The target is phosphoribosylaminoimidazole-succinocarboxamide synthase from Chloroflexus aurantiacus.

Target sequence: MELGYVLTEGKTKIVYAHPTDPDLAILYHKDGITAGDGARRSVIEGKGELAGQTTANVFRLLNRAGIATHFVDAPEPRLTVVRRCRMIPLEVVMRRLPAGSYLRRHPEAAGQRFDPPLVEFFLKDDARHDPQIAPQEIIAQGIATPAEVEQMTDTGRKVFVTLEAAWQQLDVTLVDLKIEFGRTAQGDLLVADVIDNDSWRIWPSGDPAQMLDKQVYRNAQVVDEALLADVRARYALVAELTGRWGAGS

Starting minibinder sequence: SEEEEKELEALAERAEKMTIPELMKLIMALRARYEASGNKDKFLKKQIKTVGRVLALKEAQIGDDF

Co-folded model of the target and the binder:
């Protein structure tokens, strides 16, 4: 597939303009994996294809569930055709169980279950290490309107429970999930960015010792070829498992 | 109590030797017992907090969330 000019480049993906349609963009999934705000960085050959496959499987599931997303097509494993968005500079995190930053802030909540899933917002600001931001402050800073914050909250929960149910069919617990939203030129608010094995915590049989997600890479004391092969195998399994969500339709 | 504090210290020492997945399984077991008590057993809650604090410190070494 032909690619337009580079719109942005990050550590794990490149966004290209679509070659012929100004309302579309193309995501190129890179082989990079990072942790610690980029302090730990590795290249896993083929990871980009696995991330692209997982992203496509997720967005197809969400679209079938009636959730508005930027996803249009996945013509090749590494490429995702999307509606072009101006990104809202927020990470929207949904949690069934405390982990990651929530557990660091609230160690007493360890083992708690959030019902409904907890929704948190983080400002995308590398200089401040993506600080948590309250809905009232999002509105006060003009980042999003009150209606958009409500929509991101409600849609975020719907995305979470949709994926949670799909994972549960495979006896996998969805612990938490990060998503992002964008606005199109037409004014649509869409689930955007990527949703892949870097975006969640997932535990086969509810067992954190069996985790399949990027936390394996974060937890390692030493980054060597054996670790990277193990991470790749887990990412390949996730791409295959999420592919099953389409097989029964 | 003084006996409870000694038990919490011993628990912290054991928890520091555990891996992150092992700590999470221990926390889930303690939480299940706490919930079975009707969320009323204050000593179990302190044990959860103790293990949760050790887990949080281990996770802080690689500190991003996603």
């Amino acid at each position: 597939m032909e690619l337009g000019y580079v719109l942005t480049e990050g550590k794990t993906k490149i966004v290209y303009a679509h070659p012929t349609d100004p309302d579309l963009a193309i995501l190129y999934h890179k082989d990079g994996i990072t942790a610690g705000d980029g302090a730990r960085r590795s290249v896993i050959e083929g990871k980009g294809e696995l991330a692209g496959q997982t992203t496509a499987n997720v967005f197809r599931l969400l679209n079938r569930a009636g959730i508005a997303t930027h996803f249009v097509d996945a013509p090749e494993p590494r490429l995702t055709v999307v509606r072009r968005c101006r990104m809202i500079p927020l990470e929207v995190v949904m949690r069934r169980l405390p982990a990651g930053s929530y557990l660091r802030r609230h160690p007493e909540a360890a083992g708690q279950r959030f019902d409904p899933p907890l929704v948190e917002f983080f400002l995308k600001d590398d200089a401040r290490h993506d600080p948590q931001i309250a809905p009232q402050e999002i509105i006060a800073q003009g980042i999003a309107t009150p209606a958009e914050v409500e929509q991101m909250t409600d849609t975020g929960r719907k995305v979470f429970v949709t994926l949670e149910a799909a994972w549960q069919q495979l006896d996998v617990t969805l612990v938490d999930l990060k998503i992002e939203f964008g606005r199109t030129a037409q004014g649509d608010l869409l689930v955007a960015d990527v949703i892949d094995n870097d975006s969640w915590r997932i535990w086969p049989s509810g067992d954190p010792a069996q985790m399949l997600d990027k936390q394996v890479y974060r937890n390692a004391q030493v980054v060597d070829e054996a670790l990277l092969a193990d991470v790749r195998a887990r990412y390949a399994l996730v791409a295959e498992l999420t592919g099953r969500w389409g097989a029964g339709s | 109590s003084e006996e409870e504090e000694k038990e919490l210290e011993a628990l912290a020492e054991r928890a520091e030797k555990m891996t992150i997945p092992e700590l999470m399984k221990l926390i889930m077991a303690l939480r299940a017992r706490y919930e079975a008590s009707g969320n009323k057993d204050k000593f179990l809650k302190k044990q959860i907090k103790t293990v949760g604090r050790v887990l949080a410190l281990k996770e802080a070494q690689i500190g991003d969330d996603f």

Nothing here is measured experimentally; all structures and binding effects are computational predictions.

## Round 1: I62N and D64E

The binder edits I62N and D64E are expected to leave the strength of the complex about unchanged. In helix 3, Asn62 keeps the isoleucine's contact with target Arg218 and adds a hydrogen bond to target Asn219. In the terminal loop, Glu64 lies more fully along target Ala35 to Asp37, but loses the salt bridge to target Arg218 and stays near the like charge of Asp37. These gains and losses may cancel. The starting sequence remains the working design.

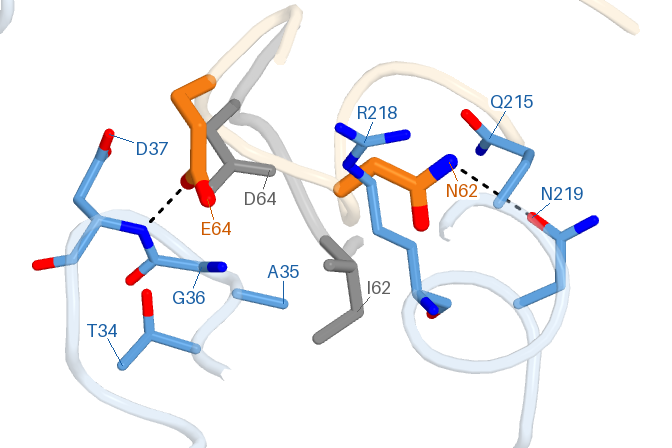
D64E and I62N, with old side chains in gray, new ones in orange and target residues, including Asp37, Arg218 and Asn219, in blue. These views use one predicted model apiece and draw its polar contacts as dashes; the description keeps to bonds found in a majority of the models.

## Round 2: G52S and G63E

Binding is evaluated for G52S with G63E, which together hurt it severely in the prediction. Beforehand, binder Gly52 only grazes target Pro107 and Ala110, and binder Gly63 grazes target Gly36 and Arg104. The edited binder cannot be placed reliably, so there are no new contacts to interpret. Either glycine may permit a close approach or a backbone shape that other residues disfavor. Both edits are dropped.

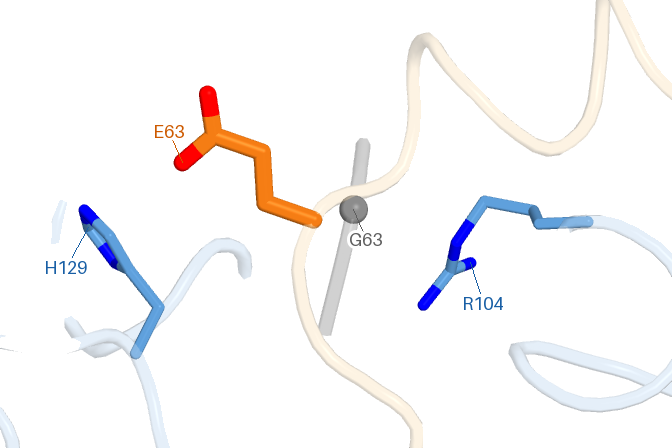
G63E with target Arg104 and His129.

## Round 3: M24Y

The next edit is M24Y, and predicted binding improves. In helix 2, Tyr24 rests against target Trp203 and Pro208, as the methionine does, while binder Pro21 gains contact with Pro208. A rigid ring may sit better against tryptophan and proline than a flexible methionine, although the unchanged partners leave the cause uncertain. M24Y enters the working design.

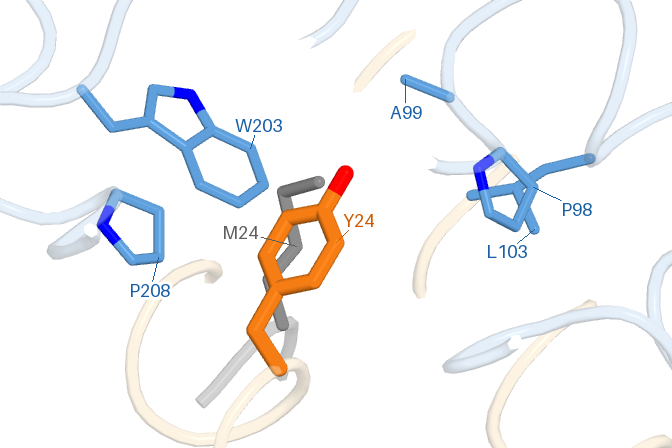
M24Y with target Ala99, Leu103, Trp203 and Pro208.

## Round 4: Y24M and R31W

Together, Y24M and R31W are expected to weaken the complex greatly. In the working design, binder Arg31 hydrogen-bonds to the backbone of target Glu108 and Ala110 and lies against target Gly111. No dependable arrangement emerges for the variant. Because Y24M alone would simply restore the starting binder, R31W is the likely disruption: a bulky indole probably cannot reproduce arginine's reach and hydrogen bonding. Neither edit is kept.

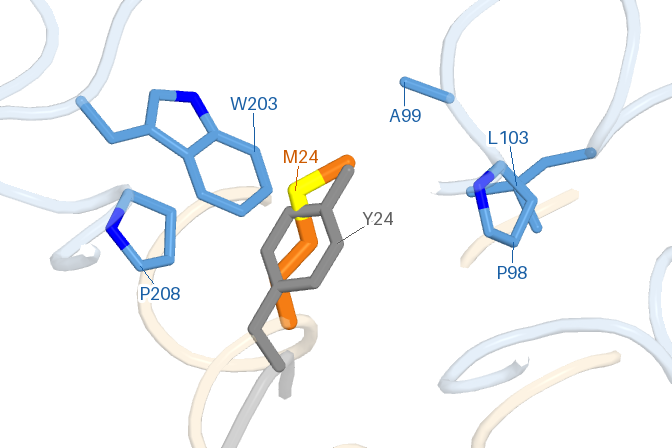
Y24M with target Leu103, Trp203 and Pro208.

## Round 5: Y24M and A56Q

Binding is modelled for Y24M with A56Q, a pair that hurts it. Binder Met24 still meets target Trp203 and Pro208. In helix 3, Ala56 only brushes target Leu103 and Arg104, whereas Gln56 contacts target Arg104 and Pro107 and hydrogen-bonds to the Arg104 backbone. Binder Ala60 meanwhile loses its contact with Arg104. Whatever glutamine adds appears not to offset the return to methionine, and the working design stands.

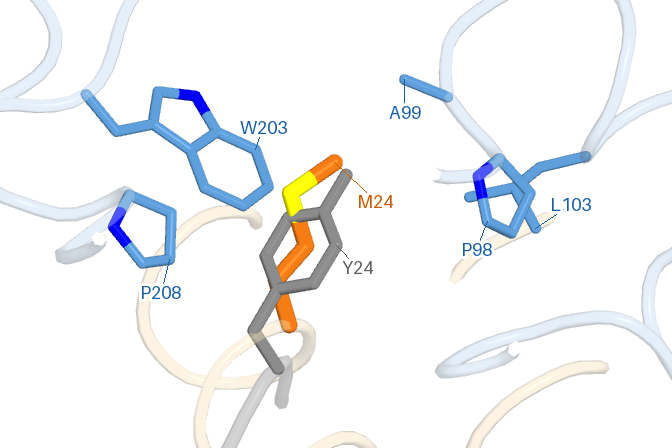
Y24M beside target Pro98, Ala99, Trp203 and Pro208.

## Round 6: E59M

This round concerns E59M, and predicted binding worsens. Binder Glu59 sits loosely near target Ala99, Gly100, Leu103 and Gln215, while Met59 settles against Gln215. Farther along, binder Asp64 loses its hydrogen bond to the target Gly36 backbone and switches its salt bridge from target Arg218 to Lys214. A nonpolar side chain may suit this partly polar site less well and unsettle the nearby loop. Glu59 stays.

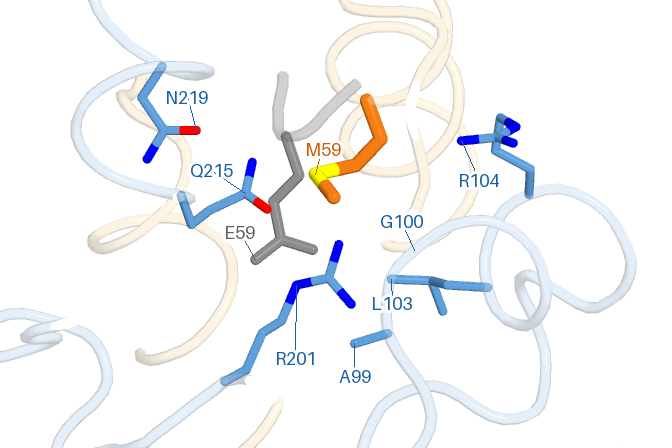
E59M with target Gly100, Leu103, Arg201 and Gln215.

## Round 7: P21I and D65Y

P21I with D65Y is expected to weaken the complex. Binder Ile21 keeps the proline's partners, target Pro208 and Ala209. Binder Asp65 forms salt bridges with target Arg95 and Arg201; Tyr65 gives these up, hydrogen-bonding to target Glu91 and touching target Phe122, Asp130 and Lys178. The lost charge pairing is the likelier cause, though the edits are not tested separately. Both are discarded.

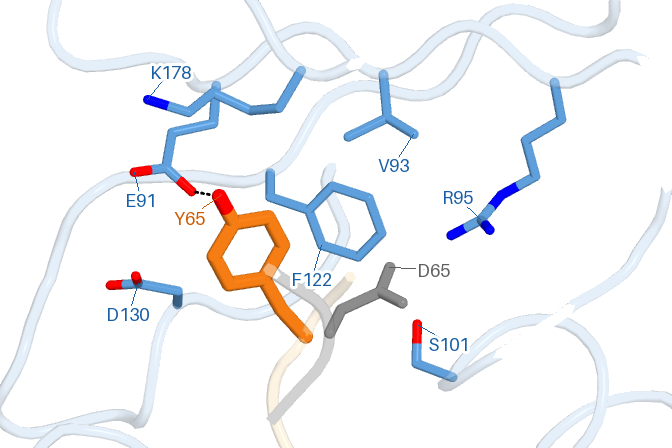
D65Y with target Glu91, Arg95, Phe122, Asp130 and Lys178.

## Round 8: M28F and A32K

Binding is computed for M28F with A32K, which together help it. In the working design, binder Met28 has no consistent partner, but Phe28 reaches target Gly111 and Trp203. Binder position 32 makes no lasting contact as either alanine or lysine. The ring plausibly extends the nonpolar packing around target Trp203, although an indirect effect of the lysine cannot be excluded. Both edits join the working design.

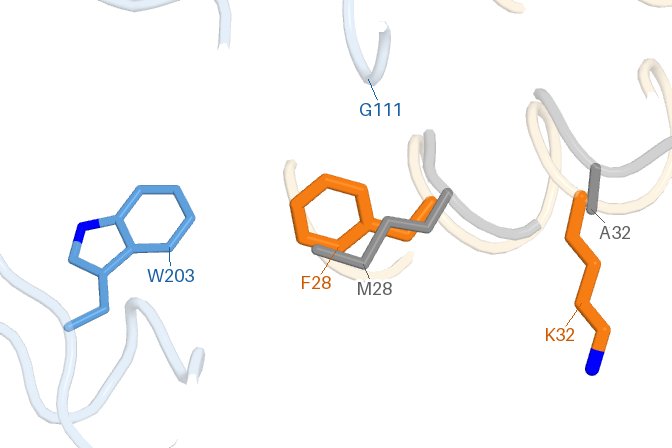
M28F and A32K with target Gly111 and Trp203.

## Round 9: G52I and I62N

Next come G52I and I62N, and predicted binding worsens sharply. Binder Ile52 presses on target Leu103, Pro107 and Ala110, where glycine makes only slight contact. Binder Asn62 gains a hydrogen bond to target Asn219 but loses the isoleucine's contacts with target Ala35 and Arg40. Binder Ile27 and Phe28 also part from target Ala110 and Gly111, respectively. Since the pair containing I62N in round 1 is tolerated, suspicion falls on bulk at position 52, which may wedge helix 2 away. Neither edit is carried forward.

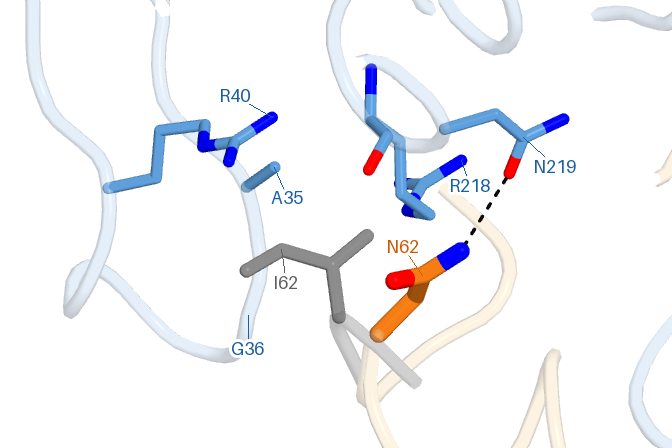
I62N with target Ala35, Arg40, Arg218 and Asn219.

## Round 10: K25T and A56G

K25T and A56G are expected to strengthen the complex greatly. Binder Lys25 has no stable partner, and Thr25 only skims target Pro208. Binder Ala56, by now resting against target Leu103 and Arg104, becomes a glycine that scarcely reaches them. The new contacts arise mainly elsewhere: binder Tyr24 meets target Ala99 and hydrogen-bonds to the target Gly100 backbone, and binder Leu57 meets target Arg104. Smaller side chains may let the helices seat more closely, despite the loss of the salt bridge from binder Asp64 to target Arg218. Both edits are adopted.

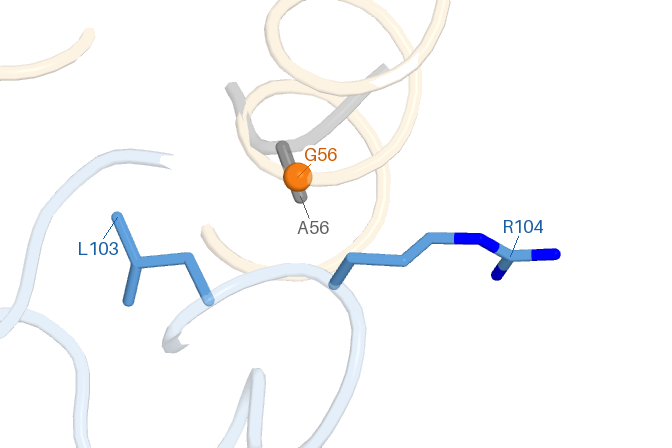
A56G with target Leu103 and Arg104.

## Round 11: Y24M and G56A

Binding is predicted for Y24M with G56A, which hurt it by a large margin. Binder Met24 retains target Trp203 and Pro208 but lacks the tyrosine's contacts with target Ala99, Gly100 and Leu103. Binder Ala56 touches the target only lightly, while binder Ile48 and Lys49 lose target Ala110 and Glu108, respectively. This suggests poorer seating of the helices, though each reversion's share is unknown. The working design keeps Tyr24 and Gly56.

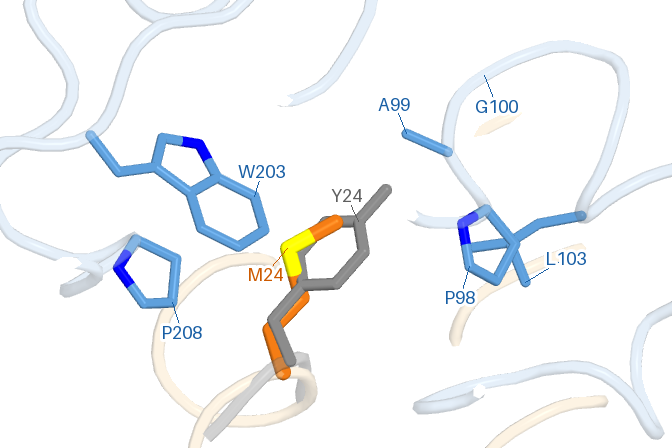
Y24M with target Ala99, Gly100, Leu103, Trp203 and Pro208.

## Round 12: I27A, R53E and I62A

Here the edits are I27A, R53E and I62A, and predicted binding improves. Binder Ala27 still touches target Ala110, and binder Glu53 still touches target Pro107 despite the charge reversal. Binder Ala62 keeps target Arg218 but no longer reaches Asn219. Binder Phe28 shifts from target Pro208 to Leu97. These small changes do not clearly explain the gain. All three edits enter the working design.

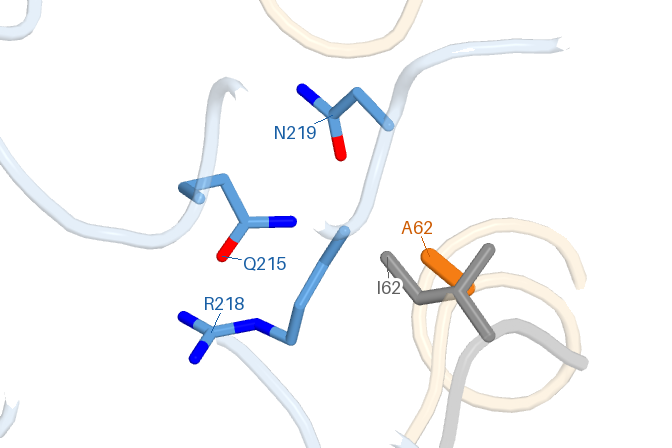
I62A with target Gln215, Arg218 and Asn219.

## Round 13: Y24F and F66E

Y24F with F66E is expected to leave the complex about as strong as before. Binder Phe24 preserves the tyrosine's packing without its hydrogen bond to target Gly100. Binder Phe66 occupies a pocket formed by target Val93, Asp176, Leu177, Lys178, Ser199 and Trp200. Its replacement, Glu66, instead pairs with target Arg95 and Arg201, near the like charge of Asp176, while binder Asp65 loses its salt bridge to Arg95. New charge pairing, including binder Glu59 with target Arg201, may compensate for the lost packing. The edits are not retained.

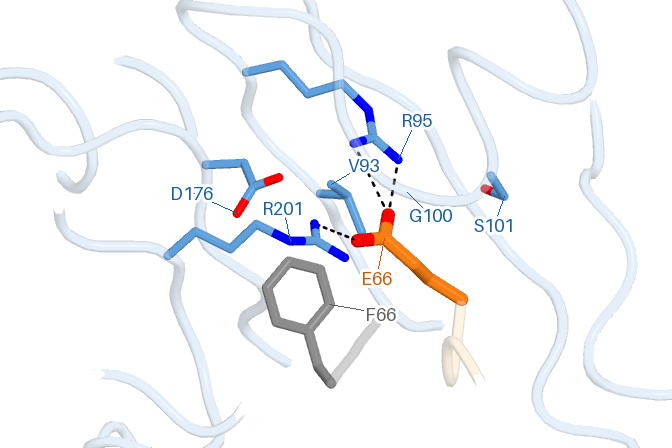
F66E, with the old binder overlaid on the new pose, near target Val93, Arg95, Asp176 and Arg201.

## Round 14: Y24T

Binding is evaluated for Y24T, which is predicted neither to help nor to hurt appreciably. Binder Thr24 holds target Trp203 and Pro208 but gives up target Ala99, Gly100 and Leu103. Salt bridges appear between binder Glu59 and target Arg201, and between binder Asp64 and target Arg218, and may make up the difference. An aromatic ring thus seems dispensable at position 24 in this background. The working design retains Tyr24.

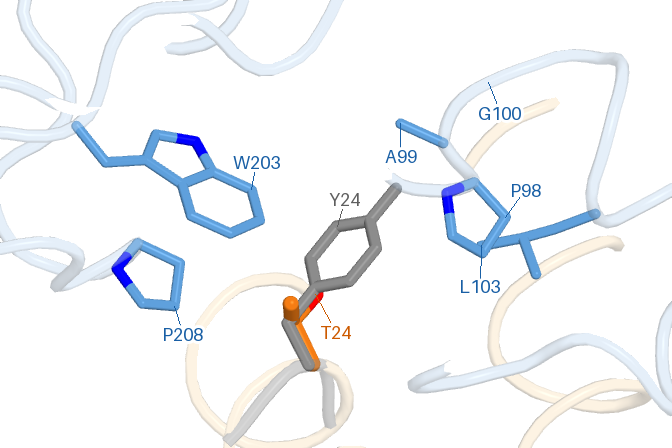
Y24T with target Ala99, Gly100, Leu103, Trp203 and Pro208.

## Final design

The best design overall comes from round 12 and carries M24Y, K25T, I27A, M28F, A32K, R53E, A56G and I62A. It is predicted to bind far better than the starting binder, with a confidently modelled interface.

Final sequence: SEEEEKELEALAERAEKMTIPELYTLAFALRKRYEASGNKDKFLKKQIKTVGEVLGLKEAQAGDDF

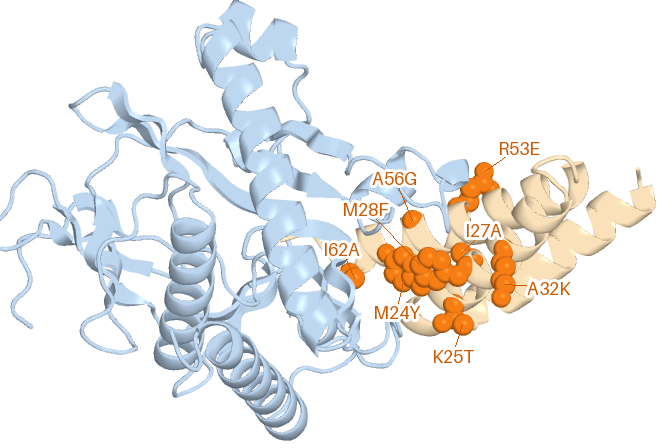
The whole final complex, with the target in pale blue, the binder in pale orange and side chains that differ from the start as orange spheres.

On binder helix 2, the predictions favor packing around target Trp203 and Pro208. Tyrosine outperforms methionine at position 24, although threonine, and phenylalanine alongside F66E, do about as well in the final background. Binder Phe28, gained together with A32K, extends this patch, and Arg31 supplies hydrogen bonds to the target backbone at Glu108 and Ala110.

On helix 3, they favor glycine at positions 52 and 56, facing the target stretch from Leu103 to Ala110, though this evidence comes from combined edits. Small side chains are also accommodated at binder positions 25, 27 and 62. Toward the binder's tail, the favored designs keep acidic residues at 59 and 65, the latter paired with target Arg95 and Arg201. Position 66 can either fill the adjacent pocket as phenylalanine or, apparently, engage those arginines as glutamate.

The predictions argue against methionine at binder position 24 or 59 and tryptophan at 31, and, less certainly, against added bulk at 52 or 56, glutamate at 63 and trading the charge at 65 for an aromatic ring.